Mutational analysis of a minibinder against a Kehishuvirus zinc-ribbon protein

The starting design is a 68-residue minibinder with two helices and an arginine-rich tail, and it has no reliably modelled position on its target, a zinc-ribbon domain-containing protein from an unclassified Kehishuvirus. All structures and effects on binding described here are computed rather than measured.

Target sequence, possibly a single domain: METKYKPVIGTKYGLWTVISEQVKQGSVKLGTTQRTAYWKVRCECGRESWRSAYNLTHGITNSCKSCCKCPNDVNTFINNYYKRVVRRADREGFECNVTPKYLEELYLSQGKKCALSGLDLEFAPQYRKLNDQNVSLDRIDPTKGYIMGNVQWVHKHINMMKWKLSQEEFIKLCSLVAGYSKCL

Starting binder sequence: GDEERYRAPMRLRQLALRALRRRLPSTPRDSPERRSLQRFIREIQVQMAQIKREFRQSQRRRRRRRRR

Co-folded model of the target and the binder:
């Protein structure tokens, strides 16, 4: 019963793994005396820290500060991306029946990989610049709208290369490049 | 950026052209294979011209907004 709130070595809380027994570590704040119980934890990136049982068990901390910036709220990004899809469809006169839930499920069903190239996809919902995101929603048949069965997640650079080609036309173009360039 | 909208689709097509042009001399003259390669080259060139036109259009709209 009392162990319900005591982390044990090996337990995972988000990206943290508990790596020590309980260690008492005093606060350094002025006027406060008290030693909050802490456990040593290791983030998946290798960084270590000291966290309280309360913060670990209640989901207040799930990773080191650096990983907190990297792993992110895919749901929030997809919702914002969806709003752009709806506006684009309306502006271009295309039907749109996809939903944020459908788009999230599609992303997961693709194994978080580009449907055309297999490159890893990452939503970067924060302001992380360089590769703050590398995803783009592609219409398989460009004469149809953003409808279920006609969309797929692709790497943004792949989608830029595809441009306005249908999927069939794009694959033919890539096959020409691969077939005539001889693989090493 | 706007340059990536131009550069990415152009790069793929530039690579395709290079590959096809390297292959073309090894095909027999007046063969179906050579004619097929020549057709693909022309199709790619048409696409590149379209990409260039759309990029110039996009740049013109941006300059109009900045000038006001």
């Amino acid at each position: 019963m009392e162990t319900k709130y005591k982390p044990v070595i090996g337990t995972k809380y988000g990206l943290w793994t508990v790596i020590s027994e309980q260690v008492k570590q005093g606060s350094v704040k002025l006027g406060t005396t008290q030693r909050t119980a802490y456990w040593k934890v290791r983030c998946e990136c290798g960084r270590e820290s000291w966290r309280s049982a309360y913060n670990l068990t209640h989901g207040i901390t799930n990773s080191c500060k650096s990983c907190c910036k990297c792993p992110n709220d895919v749901n929030t990004f997809i919702n914002n991306y969806y709003k752009r899809v709806v506006r684009r469809a309306d502006r271009e006169g295309f039907e749109c029946n996809v939903t944020p839930k459908y788009l999230e499920e599609l992303y997961l069903s693709q194994g978080k990989k580009c449907a055309l190239s297999g490159l890893d996809l990452e939503f970067a919902p924060q302001y992380r610049k360089l590769n703050d995101q590398n995803v783009s929603l592609d219409r398989i048949d460009p004469t149809k709208g953003y409808i279920m069965g006609n969309v797929q997640w692709v790497h943004k650079h792949i989608n830029m290369m595809k441009w306005k080609l249908s999927q069939e036309e794009f694959i033919k173009l890539c096959s020409l490049v691969a077939g005539y360039s001889k693989c090493l | 950026g706007d340059e990536e909208r131009y550069r990415a689709p152009m790069r793929l097509r530039q690579l395709a052209l290079r590959a096809l042009r390297r292959r073309l001399p090894s095909t027999p003259r007046d063969s179906p294979e050579r004619r097929s390669l020549q057709r693909f080259i022309r199709e790619i060139q048409v696409q590149m011209a379209q990409i260039k036109r759309e990029f110039r259009q996009s740049q013109r709209r941006r300059r109009r907004r900045r000038r006001r």

Each step mutates the incumbent, the best design so far, and is compared with it. Residues numbered above 100 belong to the target, and all others to the binder.

Step 1. Per the model, R13W probably lowers affinity for the target. It replaces a flexible, charged side chain on helix 1 with a bulky aromatic one. Neither version settles into a dependable pose, so contacts cannot explain the difference, and the starting design remains the incumbent.

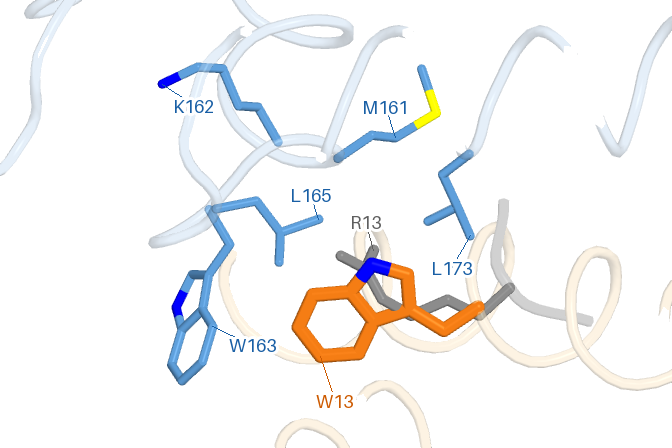
R13W near target M161, K162, W163, L165 and L173, with the old side chain in gray, the new one in orange and target residues in blue. Dashes in these pictures mark polar contacts in a single prediction; some don't hold up in repeat predictions, and the text doesn't count them.

Step 2. If the binder carries L12E and Q47R, it is expected to bind less strongly. The pair adds a negative charge to helix 1 and a positive one to helix 2. Placement is still uncertain, and the loss cannot be assigned to either mutation. Both are dropped.

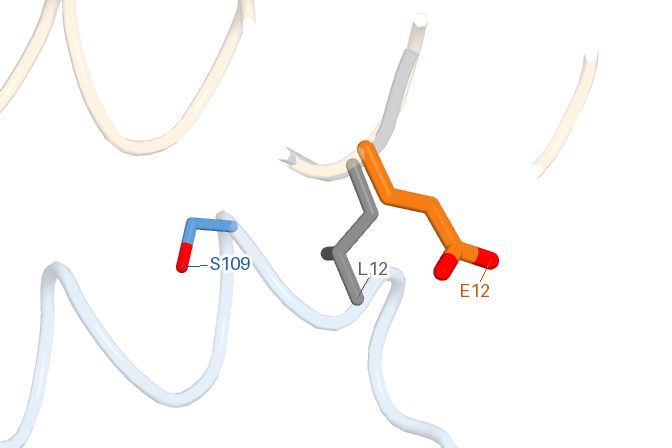
L12E with target S109, the old binder laid onto the new pose.

Step 3. The variant combining P25A and L37N is predicted to bind more tightly than the incumbent. Neither A25 on helix 1 nor N37 on helix 2 makes steady contact with the target, yet the binder now has a credible pose. The effect may be indirect, since removing a proline frees the backbone and replacing a leucine could change how the helices meet. The mutations share the credit, and both are carried forward.

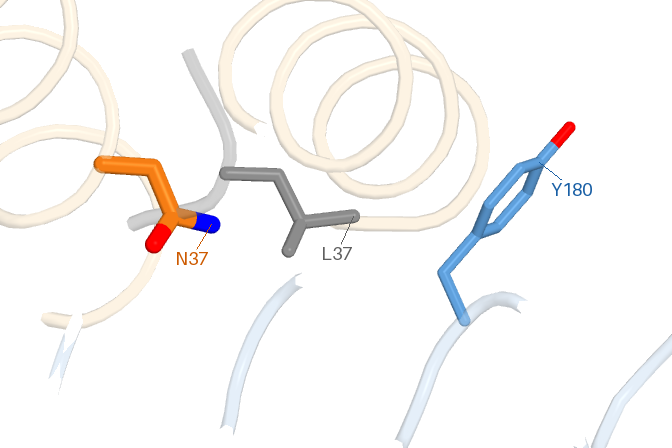
L37N with target Y180.

Step 4. The P9G mutant shows diminished binding in the prediction. P9, on helix 1, rests against target W163, whereas the glycine variant has no dependable pose. Glycine removes both the ring's packing surface and its backbone rigidity, and either loss could unsettle the interface. Proline stays.

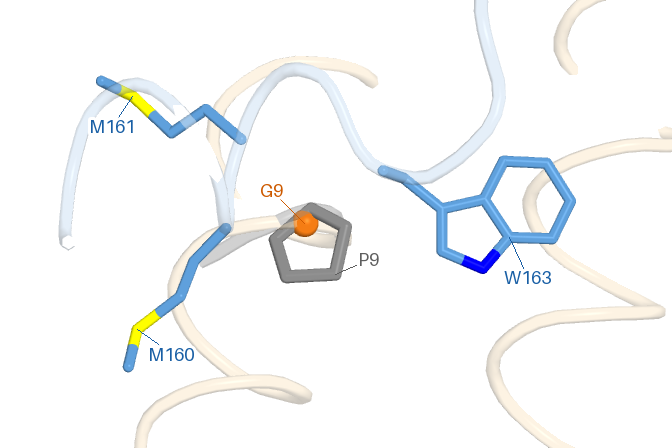
P9G with target M160, M161 and W163.

Step 5. With Q50D, predicted binding improves. Q50, on helix 2, packs against W163 in a target loop; aspartate instead hydrogen-bonds to W163 and forms a salt bridge with K164. Q47 leaves W163, but Y6 gains contact with it, P9 meets M161, and R13 hydrogen-bonds to the backbone of K162. A carboxylate plausibly suits this lysine-bearing loop better than a neutral amide does. D50 joins the incumbent.

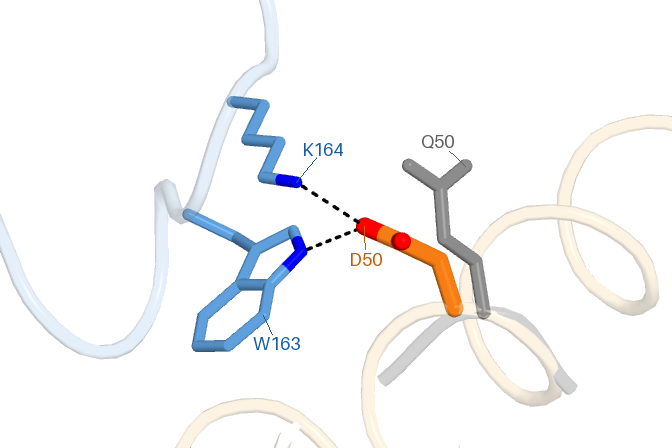
Q50D with target W163 and K164.

Step 6. According to the model, L12I probably reduces affinity. L12, on helix 1, lies against a hydrophobic patch formed by target M161, F170 and L173. Isoleucine keeps M161 and L173 but loses F170. As the two side chains are isomers, shape is the likely cause: branching close to the backbone seems to fit this patch less well. Leucine is retained.

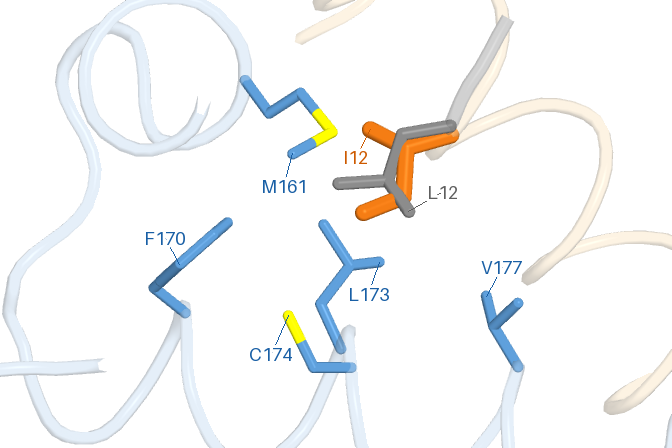
L12I with target M161, F170, L173, C174 and V177.

Step 7. If Y6F and Q47L are introduced together, the binder is expected to bind far less strongly. In the incumbent, Y6 on helix 1 touches target W163 and Q47 on helix 2 touches L165. Both mutations remove polar groups, and the model can no longer place the binder with confidence. Greater hydrophobicity is apparently not enough beside this loop, although the individual effects cannot be separated. Neither is kept.

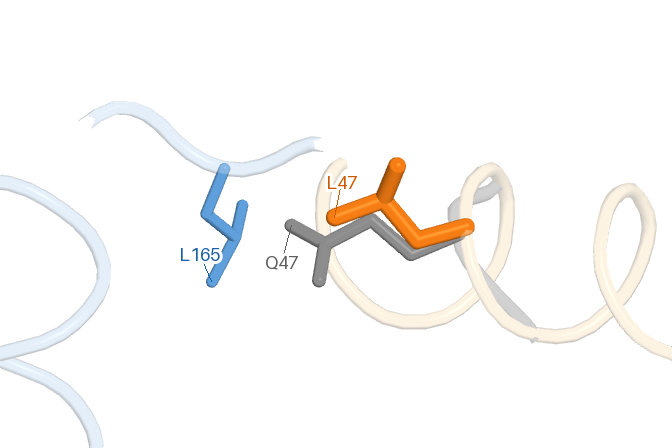
Q47L with target L165.

Step 8. The R22H variant is predicted to be a tighter binder than the incumbent. R22, late in helix 1, both packs against and hydrogen-bonds to target Y180. Histidine gives up the hydrogen bond but keeps the packing, and binder R18 now also lies against Y180. A compact ring may fit the tyrosine better while leaving room for R18. H22 is carried forward.

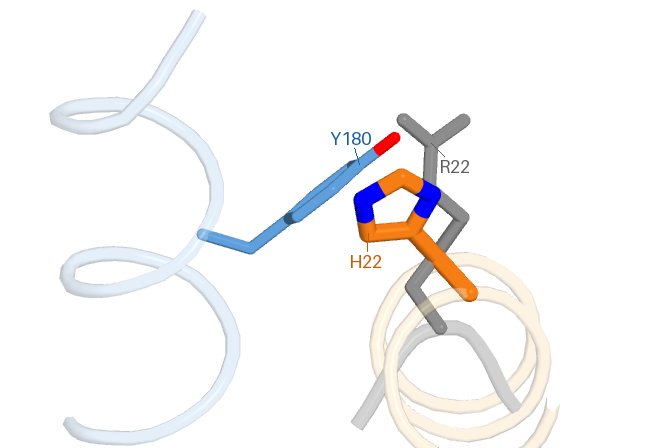
R22H with target Y180.

Step 9. In the L20V mutant, computed binding is diminished. Valine, like the leucine it replaces on helix 1, contacts target L176, and binder F40 gains contact with L173. These contacts do not explain the loss, though valine is smaller and less favorable in a helix. The incumbent stands.

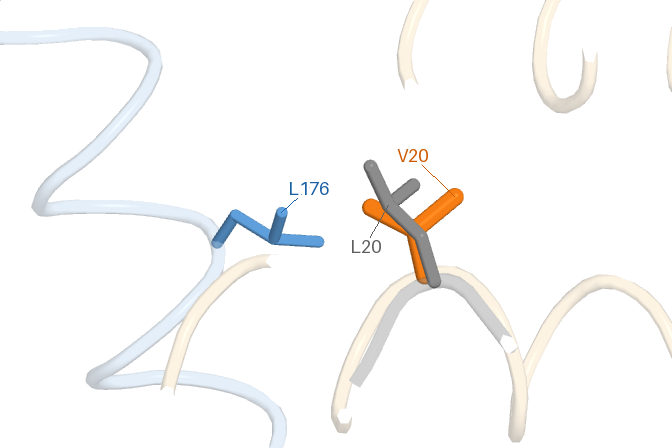
L20V with target L176.

Step 10. With A16N, predicted binding weakens greatly. A16, in the middle of helix 1, sits against target L173. Asparagine keeps that contact, hydrogen-bonds to the L173 backbone and reaches L176, while F40 also meets L173. Elsewhere, Y6 loses W163, P9 loses M161, and D50 trades its hydrogen bond to W163 for simple packing. A larger, polar side chain among leucines probably shifts the binder at a cost that its new bond cannot repay. Alanine stays.

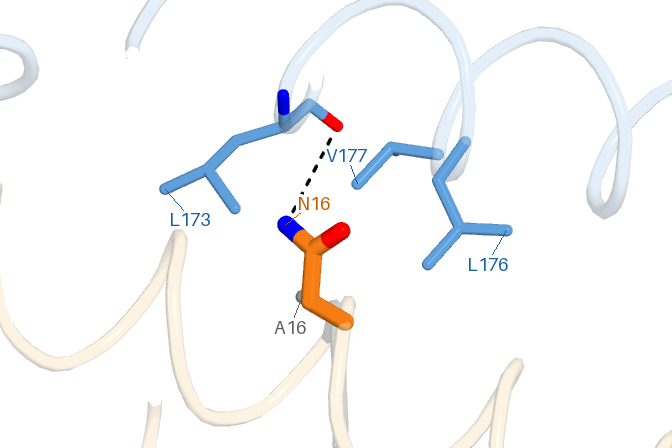
A16N with target L173, L176 and V177.

Step 11. The model indicates that L20I probably lowers affinity. Isoleucine still touches target L176, and F40 again gains L173. Restoring leucine's size therefore does not recover its performance. Valine and isoleucine both branch at the beta carbon, which suggests that this position prefers leucine's shape or helix propensity. L20 is retained.

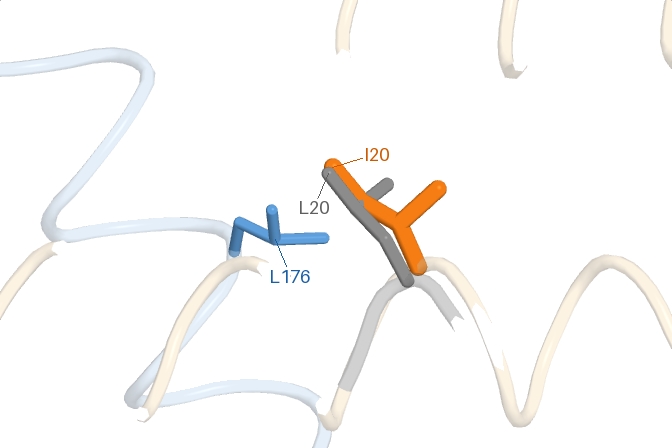
L20I with target L176.

Step 12. If the binder carries A8Y, it is expected to bind more strongly. A8, early in helix 1, only grazes target M160 and M161. Tyrosine packs against both methionines and H157, and also hydrogen-bonds to H157. Around it, E4 meets M160, and Q47 and D50 pack against W163, while Y6 leaves W163 and P9 leaves both M161 and W163. The ring appears to fill underused space, with its polar tip suited to the histidine. Y8 enters the incumbent.

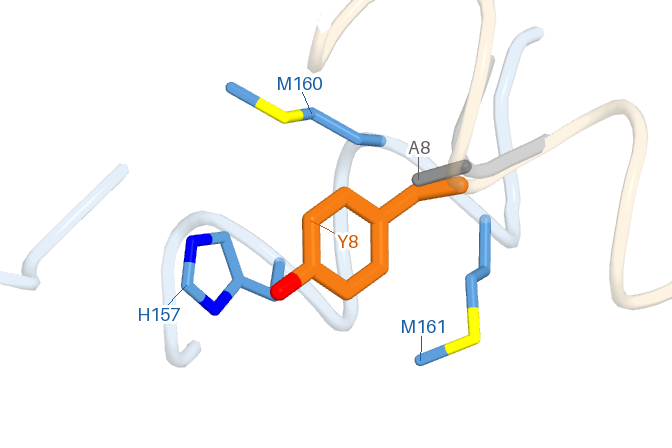
A8Y with target H157, M160 and M161.

Step 13. The E54D variant is probably indistinguishable from the incumbent in predicted binding. Both acids form a salt bridge from helix 2 to target K164, and aspartate also touches W163. Charge seems to matter more here than side-chain length. With no clear gain, E54 stays.

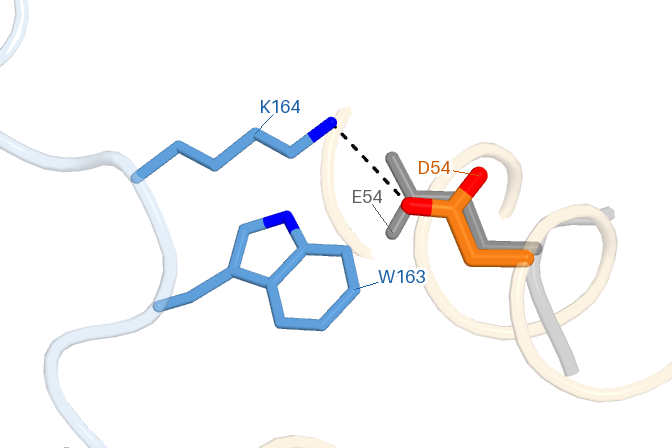
E54D with target W163 and K164.

Step 14. The L12F mutant has diminished binding in the model. Phenylalanine keeps leucine's contacts with target M161, F170 and L173 and extends to C174 and V177. Y6 and P9 regain W163, and R13 hydrogen-bonds to the K162 backbone. However, Y8 loses its hydrogen bond to H157 and its packing on M161, and E4 leaves M160. The larger ring may displace the start of helix 1, so that, as with isoleucine, hydrophobicity does not make up for a different shape. Leucine stays.

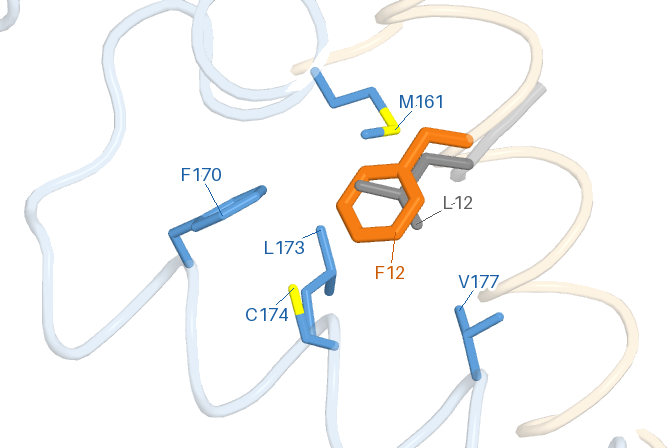
L12F with target M161, F170, L173, C174 and V177.

Step 15. With Q47N, predicted binding weakens. Both amides pack against target W163 from helix 2. In the mutant, E54 packs against and hydrogen-bonds to W163, and R13 bonds to the K162 backbone, but A16 loses L173. The shorter side chain may draw the binder toward the loop at the expense of its hydrophobic center. Q47 is retained.

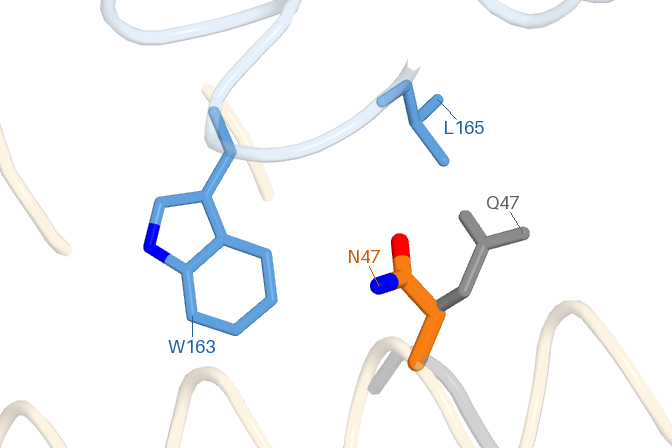
Q47N with target W163 and L165.

Step 16. Per the model, D2N and F40L together probably leave affinity about unchanged. Position 2, at the start of helix 1, has no lasting target contact in either form. F40, on helix 2, packs against target K172 and L173, whereas leucine only brushes K172 and L176. That packing may be dispensable, although compensation by D2N cannot be excluded. Neither mutation is adopted.

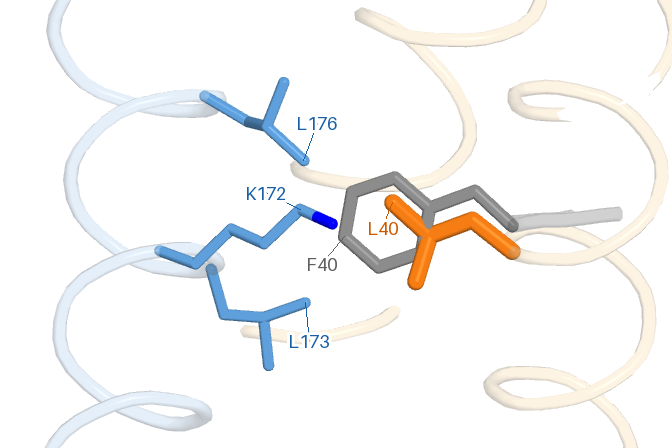
F40L with target K172, L173 and L176.

The best design is thus the product of step 12, carrying A8Y, R22H, P25A, L37N and Q50D. It has a confidently modelled interface and is predicted to bind far better than the starting design.

Final binder sequence: GDEERYRYPMRLRQLALRALRHRLASTPRDSPERRSNQRFIREIQVQMADIKREFRQSQRRRRRRRRR

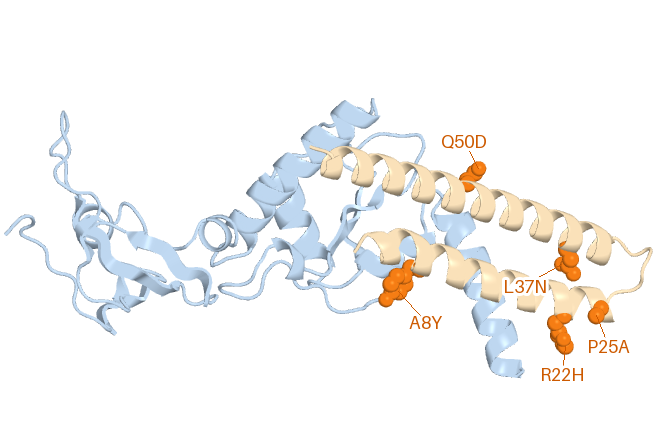
The final complex, with the target in pale blue, the binder in pale orange and side chains that differ from the start as orange spheres.

Against this target, the predictions favor a helix laid along the largely hydrophobic surface running from H157, M160 and M161 through F170, L173, L176 and V177 to Y180. At one end they favor tyrosine at binder position 8, reaching H157 and the methionines, and proline rather than glycine at 9. In the center they favor leucine at 12 and 20 and a small, nonpolar alanine at 16, with R13 bonded to the M161 backbone and L15 and A19 extending the packing. At the other end, histidine at 22 suits Y180, alongside R18.

Helix 2 covers L173 with F40 and I44 and meets W163 with Q47, D50 and I51. Near K164 the predictions favor acidic side chains: aspartate at 50, and either glutamate or aspartate at 54. They also favor keeping A25 and N37 as a pair, although these make no steady target contact. They disfavor beta branching at 12 or 20, phenylalanine at 12, asparagine at 16 or 47, and the joint removal of polar groups at 6 and 47. Added contacts appear to help only when the rest of the interface can accommodate them.